User: The target is the auto-transporter adhesin head GIN domain-containing protein from Siphonobacter.

Target sequence: MLLGYLLVLTMMACQPTLPTRVLEGTFVGPGSVQASQGGLTSYAEIEITLKPLTATTVEVSSPEFKSFIIQRLAHSGTTIFLSDNEQNLFHFSGEPSTRSLLVDWTTEIAGQRQTIRFGGRKKSLVFII

Starting nanobody, numbered sequentially: QVQLVESGGGLVQAGDSLRLSCAASGRTSRIKEMAWFRQAPGKEREFVAAISWSDGSTYYADSVRGRFTISKDNAKNTVNLRMNSLKSEDTAIYYCAANRFSFLFLGEFWDLGAYWGQGTQVTVSS

Co-folded model of the target and the binder:
Amino acid sequence: MLLGYLLVLTMMACQPTLPTRVLEGTFVGPGSVQASQGGLTSYAEIEITLKPLTATTVEVSSPEFKSFIIQRLAHSGTTIFLSDNEQNLFHFSGEPSTRSLLVDWTTEIAGQRQTIRFGGRKKSLVFII
Amino acid sequence: QVQLVESGGGLVQAGDSLRLSCAASGRTSRIKEMAWFRQAPGKEREFVAAISWSDGSTYYADSVRGRFTISKDNAKNTVNLRMNSLKSEDTAIYYCAANRFSFLFLGEFWDLGAYWGQGTQVTVSS
Repeated sequence: MLLGYLLVLTMMACQPTLPTRVLEGTFVGPGSVQASQGGLTSYAEIEITLKPLTATTVEVSSPEFKSFIIQRLAHSGTTIFLSDNEQNLFHFSGEPSTRSLLVDWTTEIAGQRQTIRFGGRKKSLVFII
Repeated sequence: QVQLVESGGGLVQAGDSLRLSCAASGRTSRIKEMAWFRQAPGKEREFVAAISWSDGSTYYADSVRGRFTISKDNAKNTVNLRMNSLKSEDTAIYYCAANRFSFLFLGEFWDLGAYWGQGTQVTVSS
């Protein structure tokens, strides 16, 4: 019984650590949101929250735009990125002193296009009790 | 992947003019802005001038406004910096930079995602 319990806990606790886990958190910096019918809104400071979903997939959210999912993320050292030919950019640098994020992403949600542009750094962990 | 190569640096006298050029090659289609930065000995790299690739809007640091002119040649994928009325305090390594974001948009994050050249030395003797 106890060995079986430890094995189950070990297997559940040893689920593969997502290589995208380093992305998890909130990034702060300048950004803009271009809506197909709402025009362009620019922000001196906007927050973007990243939530890793799989080894190659992240959810991108903010109060300022409709959340979307980026797939097919690649990894090189501490860098996590996607850059297609001419449209979309997601680039995270995981160097401890920088932990920076660039986003230039056009997506369509419920028939509405939006273009998100962002450059910023990961917030330090601050626990609010 | 963007490669930037600066040229035109050298030794000149105070009051002289000099023209720097920067040639961009590689995946240049997403470059939104190109810029010149400079770094004097013992100082941090500082912004000099930028130009929007699409509409040609220009921006200058206060220290060079009226003396320096940034321009571009889209056919040659080049950006140029004409430096007039050079002063000893203009002595620095001058770097060409390119970004798919505006350098003004990035503010304190100006180096984020930028491509950099190797730099070209400008020395102004008094």

All structures and binding effects here are predictions, so experiments might disagree.

The first step changes the binder's phenylalanine 101 to tyrosine and leucine 112 to valine, both in CDR3. Phe101 rests on the target's Leu102, Asp104 and Arg117, and Leu112 on its Ser100, Leu102 and Gly119. Hypothetically, would binding be worse or better?

Expert: Far worse, by prediction. No reliable pose emerges, so neither substitution can be singled out. The starting nanobody remains the working design.

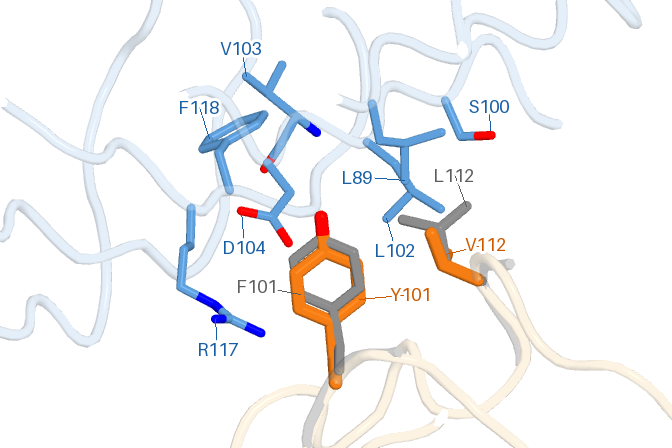
Tyr101 and Val112 overlaid on the earlier pose near target Leu102 and Asp104, with old side chains gray, new ones orange and target residues blue. The close-ups each come from a single predicted structure, whose polar contacts are dashed; the description keeps to bonds found in a majority of the models.

User: Can changing those same residues, phenylalanine 101 to leucine and leucine 112 to isoleucine, be regarded as beneficial?

Expert: Yes, predicted binding improves, and both enter the working design. Leu101 keeps the target's Leu102 and Asp104, while Ile112 meets its Ser100, Leu102, Gly120 and Arg121. Binder Arg100 trades target Asp104 and Arg117 for His91, and binder Phe105 picks up Arg117. These branched hydrophobic side chains may fit the target's strands better, though the credit is shared.

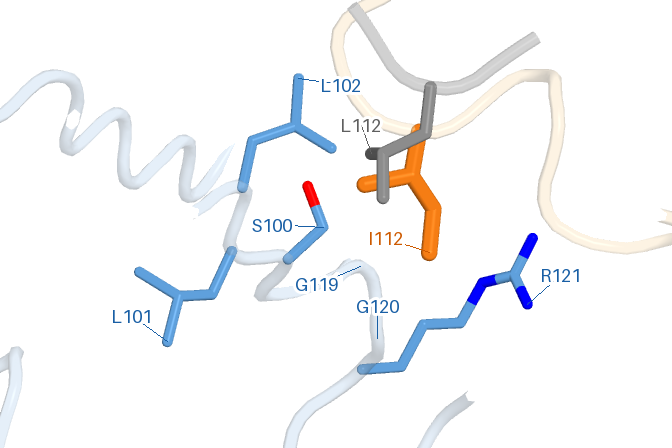
Leucine 112 to isoleucine beside target Ser100, Leu102 and Arg121.

User: Ile112 now occupies that patch, and neighboring Gly113 grazes target Leu102. Is binding gained or reduced with isoleucine 112 to leucine and glycine 113 to alanine?

Expert: Sharply reduced in the model, with no dependable pose. Leucine is accommodated in the starting design, so perhaps the loop needs glycine's flexibility.

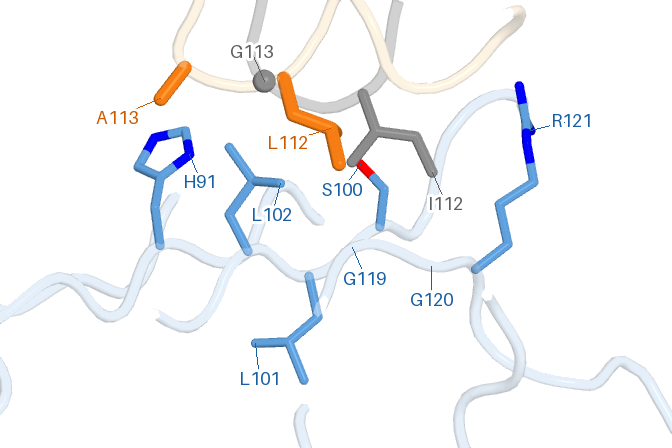
Substitutions to Leu112 and Ala113 near target Ser100 and Leu102.

User: Leu106, in CDR3, lies against target Gly119. Would leucine 106 to isoleucine, with isoleucine 112 to proline, make binding worse or better?

Expert: Much worse, as computed. The binder cannot be placed confidently; proline's rigid backbone might distort the loop.

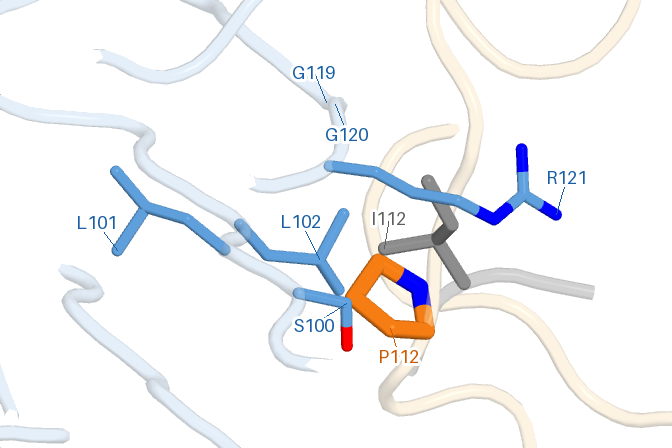
Isoleucine 112 to proline, overlaid on the earlier pose near target Gly120 and Arg121.

User: Arg30, in CDR1, forms salt bridges with target Asp84 and Asp104, and binder Leu101 touches target Leu102 and Asp104. Is changing arginine 30 to isoleucine and leucine 101 to arginine beneficial?

Expert: No, it is predicted to be strongly detrimental. The pose shifts, and Ile30 makes no lasting contact. Arg101 takes over both aspartates and hydrogen-bonds to the target backbone at Asn85, Gln87 and Asn88, but binder Arg100 loses target Leu89 and His91. The new bonds apparently fail to repay the rearrangement.

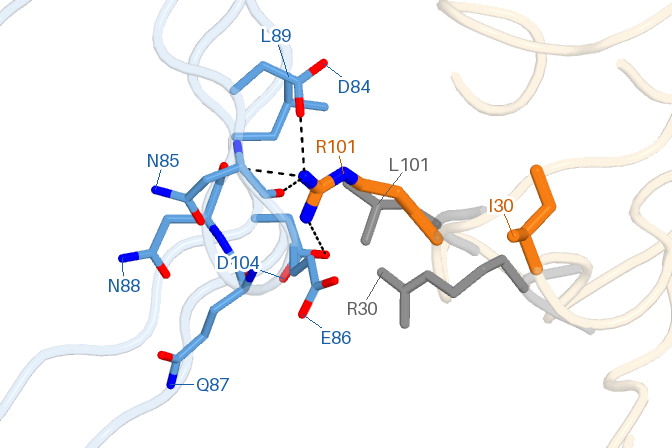
Substitutions to Arg101 and Ile30 near target Asp84 and Asp104, with the old binder overlaid on the new pose.

User: Binder Leu101 and Gly113 both border target Leu102. Is binding gained or reduced with leucine 101 to phenylalanine and glycine 113 to alanine?

Expert: Predicted binding is greatly reduced, and the pose is uncertain. Enlarging both residues may crowd that leucine.

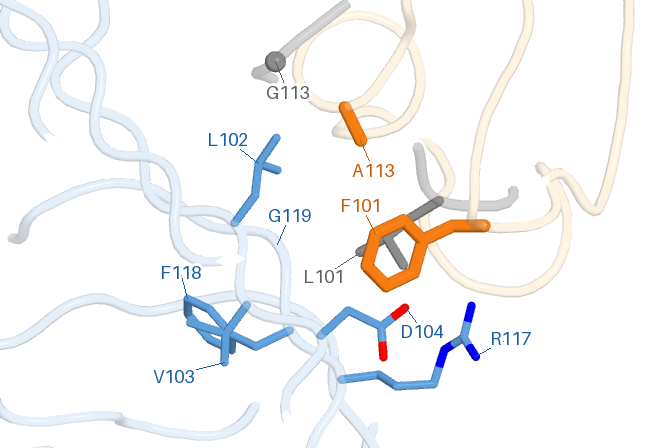
Substitutions to Phe101 and Ala113 near target Leu102 and Arg117.

User: Arg100, in CDR3, pairs with the target's Asp84, touches its Leu89 and hydrogen-bonds to its His91. Would arginine 100 to tyrosine, with glycine 113 to tryptophan, be worse or better?

Expert: Far worse in the prediction, with no trustworthy placement. Either the lost charge or tryptophan's bulk could be responsible.

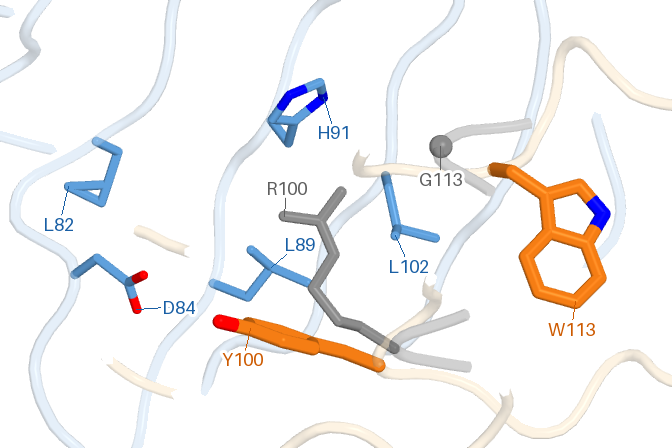
Substitutions to Tyr100 and Trp113 near target Asp84, His91 and Leu102.

User: Arg30 still bridges the target's aspartates, and Leu106 covers its Gly119. Can arginine 30 to histidine with leucine 106 to isoleucine be considered beneficial?

Expert: No, the modelled effect is highly detrimental, and no clear pose forms. Histidine may fall short of the aspartates, or isoleucine's branching may fit poorly.

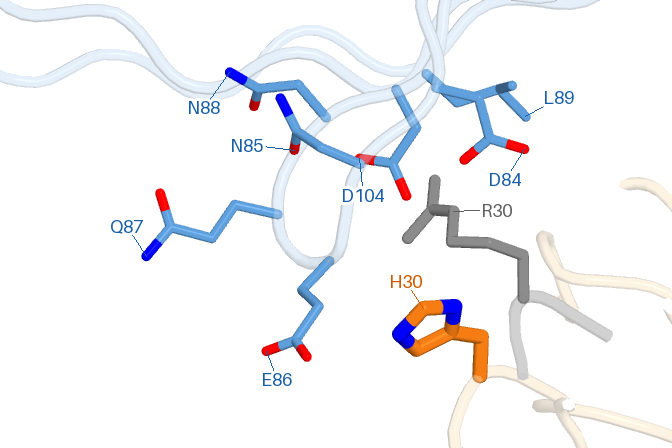
Arginine 30 to histidine near target Asp84 and Asp104.

User: Asp111, in CDR3, forms a salt bridge with target Arg121, which binder Ile112 also touches. Is binding gained or reduced with aspartate 111 to serine and isoleucine 112 to glutamate?

Expert: Heavily reduced, as computed, without a settled pose. Moving the charge along probably sacrifices both the salt bridge and hydrophobic packing.

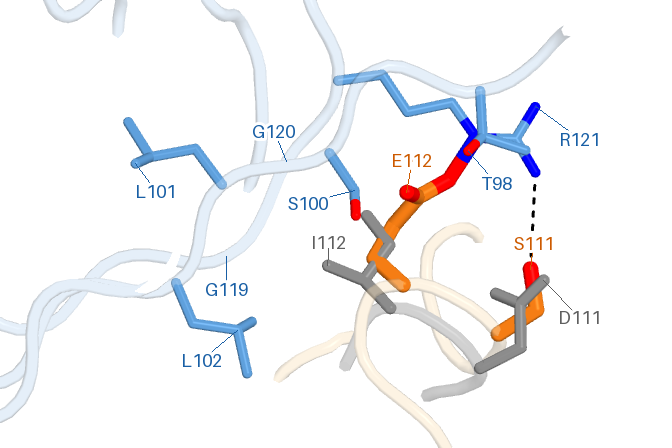
Substitutions to Ser111 and Glu112 near target Ser100 and Arg121.

User: Phe105, in CDR3, contacts the target's Pro30, Gly31, Arg117 and Phe118. Would phenylalanine 105 to tyrosine, with glycine 113 to tryptophan, be worse or better?

Expert: Much worse is the expectation. The contacts are unresolved, but there may be no room for the hydroxyl or the tryptophan.

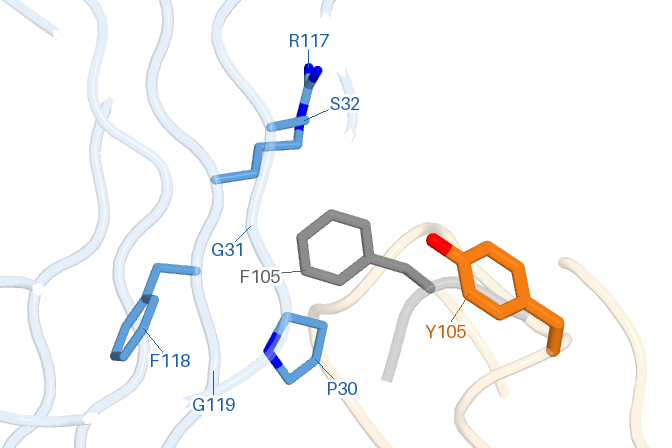
Phenylalanine 105 to tyrosine, overlaid on the earlier pose near target Pro30 and Gly31.

User: Binder Arg100 and Leu101 meet target Asp84 and Leu102, respectively. Is changing arginine 100 to lysine and leucine 101 to phenylalanine beneficial?

Expert: No, predicted binding suffers badly, with no convincing pose. Lysine keeps the charge, so arginine's hydrogen-bonding geometry or leucine's smaller size may matter.

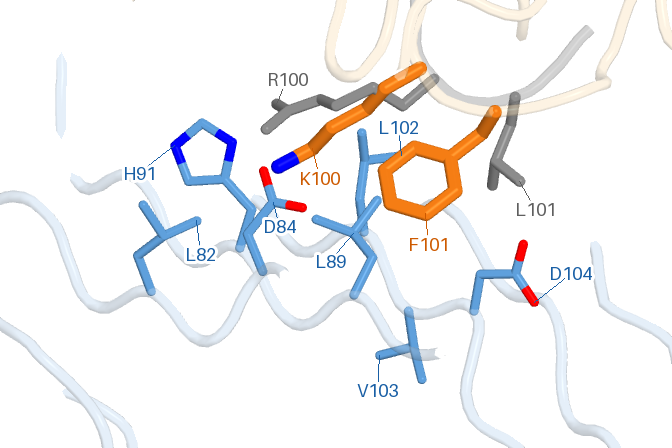
Substitutions to Lys100 and Phe101, overlaid on the earlier pose near target Asp84 and Leu102.

User: Phe105 and Leu106 sit over target Gly31 and Gly119. Is binding gained or reduced with phenylalanine 105 to tyrosine and leucine 106 to methionine?

Expert: Greatly reduced in the model, which cannot place the binder reliably. Both Tyr105 variants fare poorly, hinting that the hydroxyl is unwelcome, though neither isolates it.

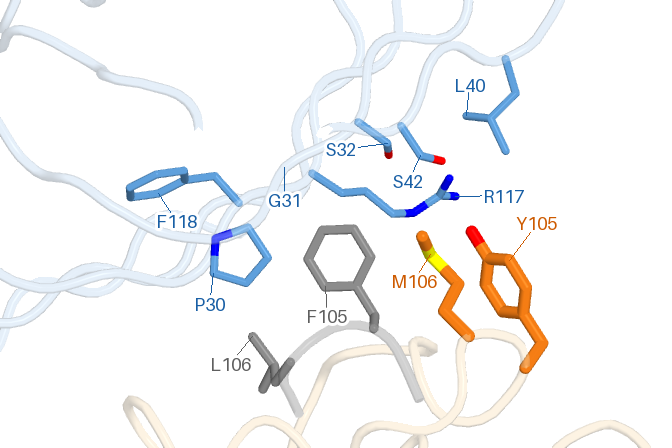
Substitutions to Tyr105 and Met106, overlaid on the earlier pose near target Pro30 and Phe118.

User: Arg30 pairs with target Asp84 and Asp104, while Phe109, in CDR3, leans on target Pro30 and Arg121. Would arginine 30 to tyrosine and phenylalanine 109 to leucine be worse or better?

Expert: Better, by prediction, and both join the working design. Tyr30 hydrogen-bonds to the target's Asp84 and lies against its Leu89, while Leu109 only brushes the surface. Binder Arg27 now forms a salt bridge with Asp84, and binder Arg100 moves to target Asp104 and the Gln87 backbone. Tyrosine plausibly suits this mixed polar and hydrophobic patch, but either substitution could contribute.

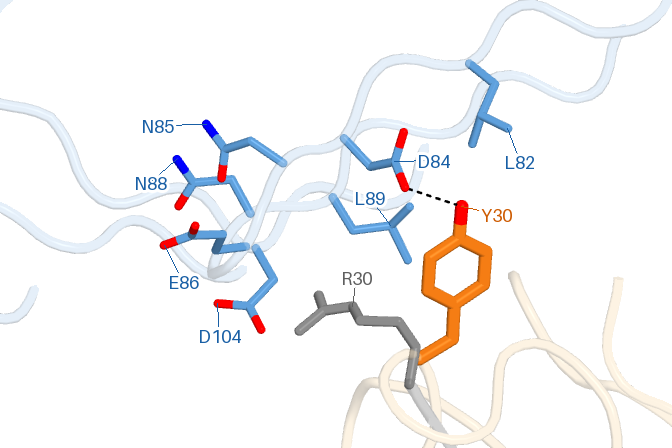
Arginine 30 to tyrosine near target Asp84 and Leu89.

User: Leu106 and Ile112 now both touch target Gly119. Can leucine 106 to glycine with isoleucine 112 to leucine be regarded as beneficial?

Expert: No, it is computed to be very detrimental, leaving the pose undetermined. Glycine removes a packing side chain and may loosen the loop.

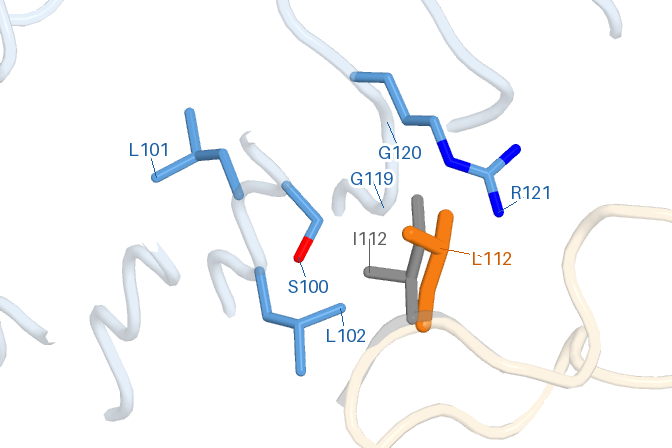
Isoleucine 112 to leucine near target Gly119 and Gly120.

User: Arg27, in CDR1, pairs with target Asp84, and Leu106 still meets target Gly119. Is binding gained or reduced with arginine 27 to tyrosine and leucine 106 to methionine?

Expert: Predicted binding is steeply reduced. Tyr27 hydrogen-bonds to Asp84 and Met106 retains Gly119, but binder Phe105 loses target Ser32, and binder Ile112 loses Gly119. The missing salt bridge and looser packing are likely causes.

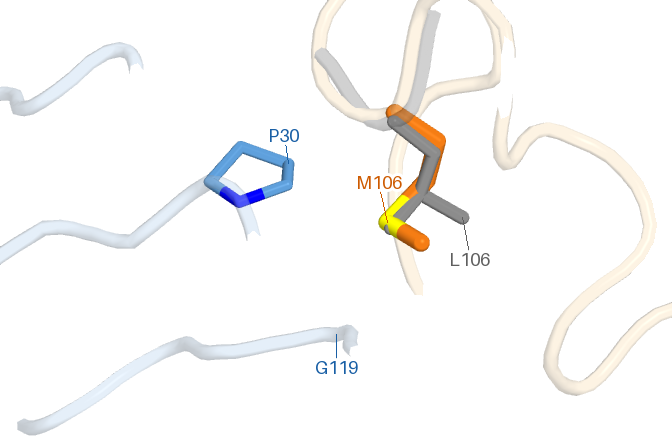
Leucine 106 to methionine near target Pro30 and Gly119.

User: Tyr30 engages target Asp84 and Leu89, while Leu109 skims target Val28 to Pro30 and Gly119 to Arg121. Would tyrosine 30 to histidine and leucine 109 to isoleucine be worse or better?

Expert: Far worse, as modelled, with no credible pose. Histidine may again lack reach, although Ile109 could also be responsible.

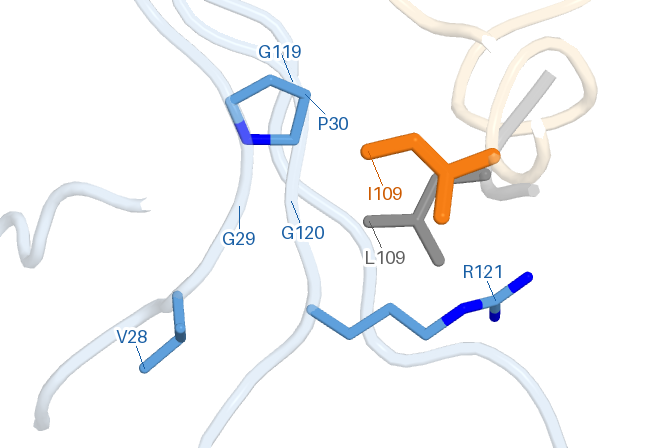
Leucine 109 to isoleucine near target Pro30 and Arg121.

User: Which design is best overall?

Expert: The working design with Tyr30, Leu101, Leu109 and Ile112, which has a confidently modelled interface and is predicted to bind far better than the start.

Its sequence: QVQLVESGGGLVQAGDSLRLSCAASGRTSYIKEMAWFRQAPGKEREFVAAISWSDGSTYYADSVRGRFTISKDNAKNTVNLRMNSLKSEDTAIYYCAANRLSFLFLGELWDIGAYWGQGTQVTVSS

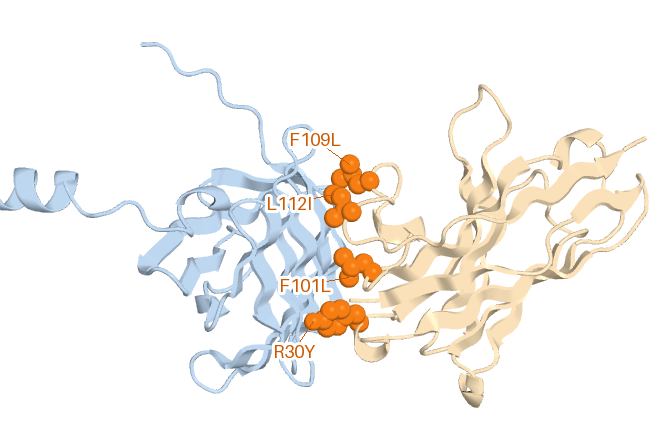
The whole complex, with the target pale blue, the binder pale orange and substituted side chains as orange spheres.

User: What does this target want from a binder?

Expert: The predictions favor arginines at binder positions 27 and 100, facing target Asp84 and Asp104, and tyrosine at 30, spanning target Asp84 and Leu89. Across the strands they favor hydrophobic side chains: Leu101 on target Leu102, Arg117 and Phe118; Phe105 on target Pro30 to Ser32; Leu106 on target Gly119; and Ile112 on target Ser100 and Gly119 to Arg121. Binder position 109 needs no aromatic ring.

In the binder, they disfavor enlarging Gly113, replacing Leu106, histidine at 30, tyrosine at 105, and charge at 101 or 112. Every step pairs two substitutions, so these individual preferences remain inferences.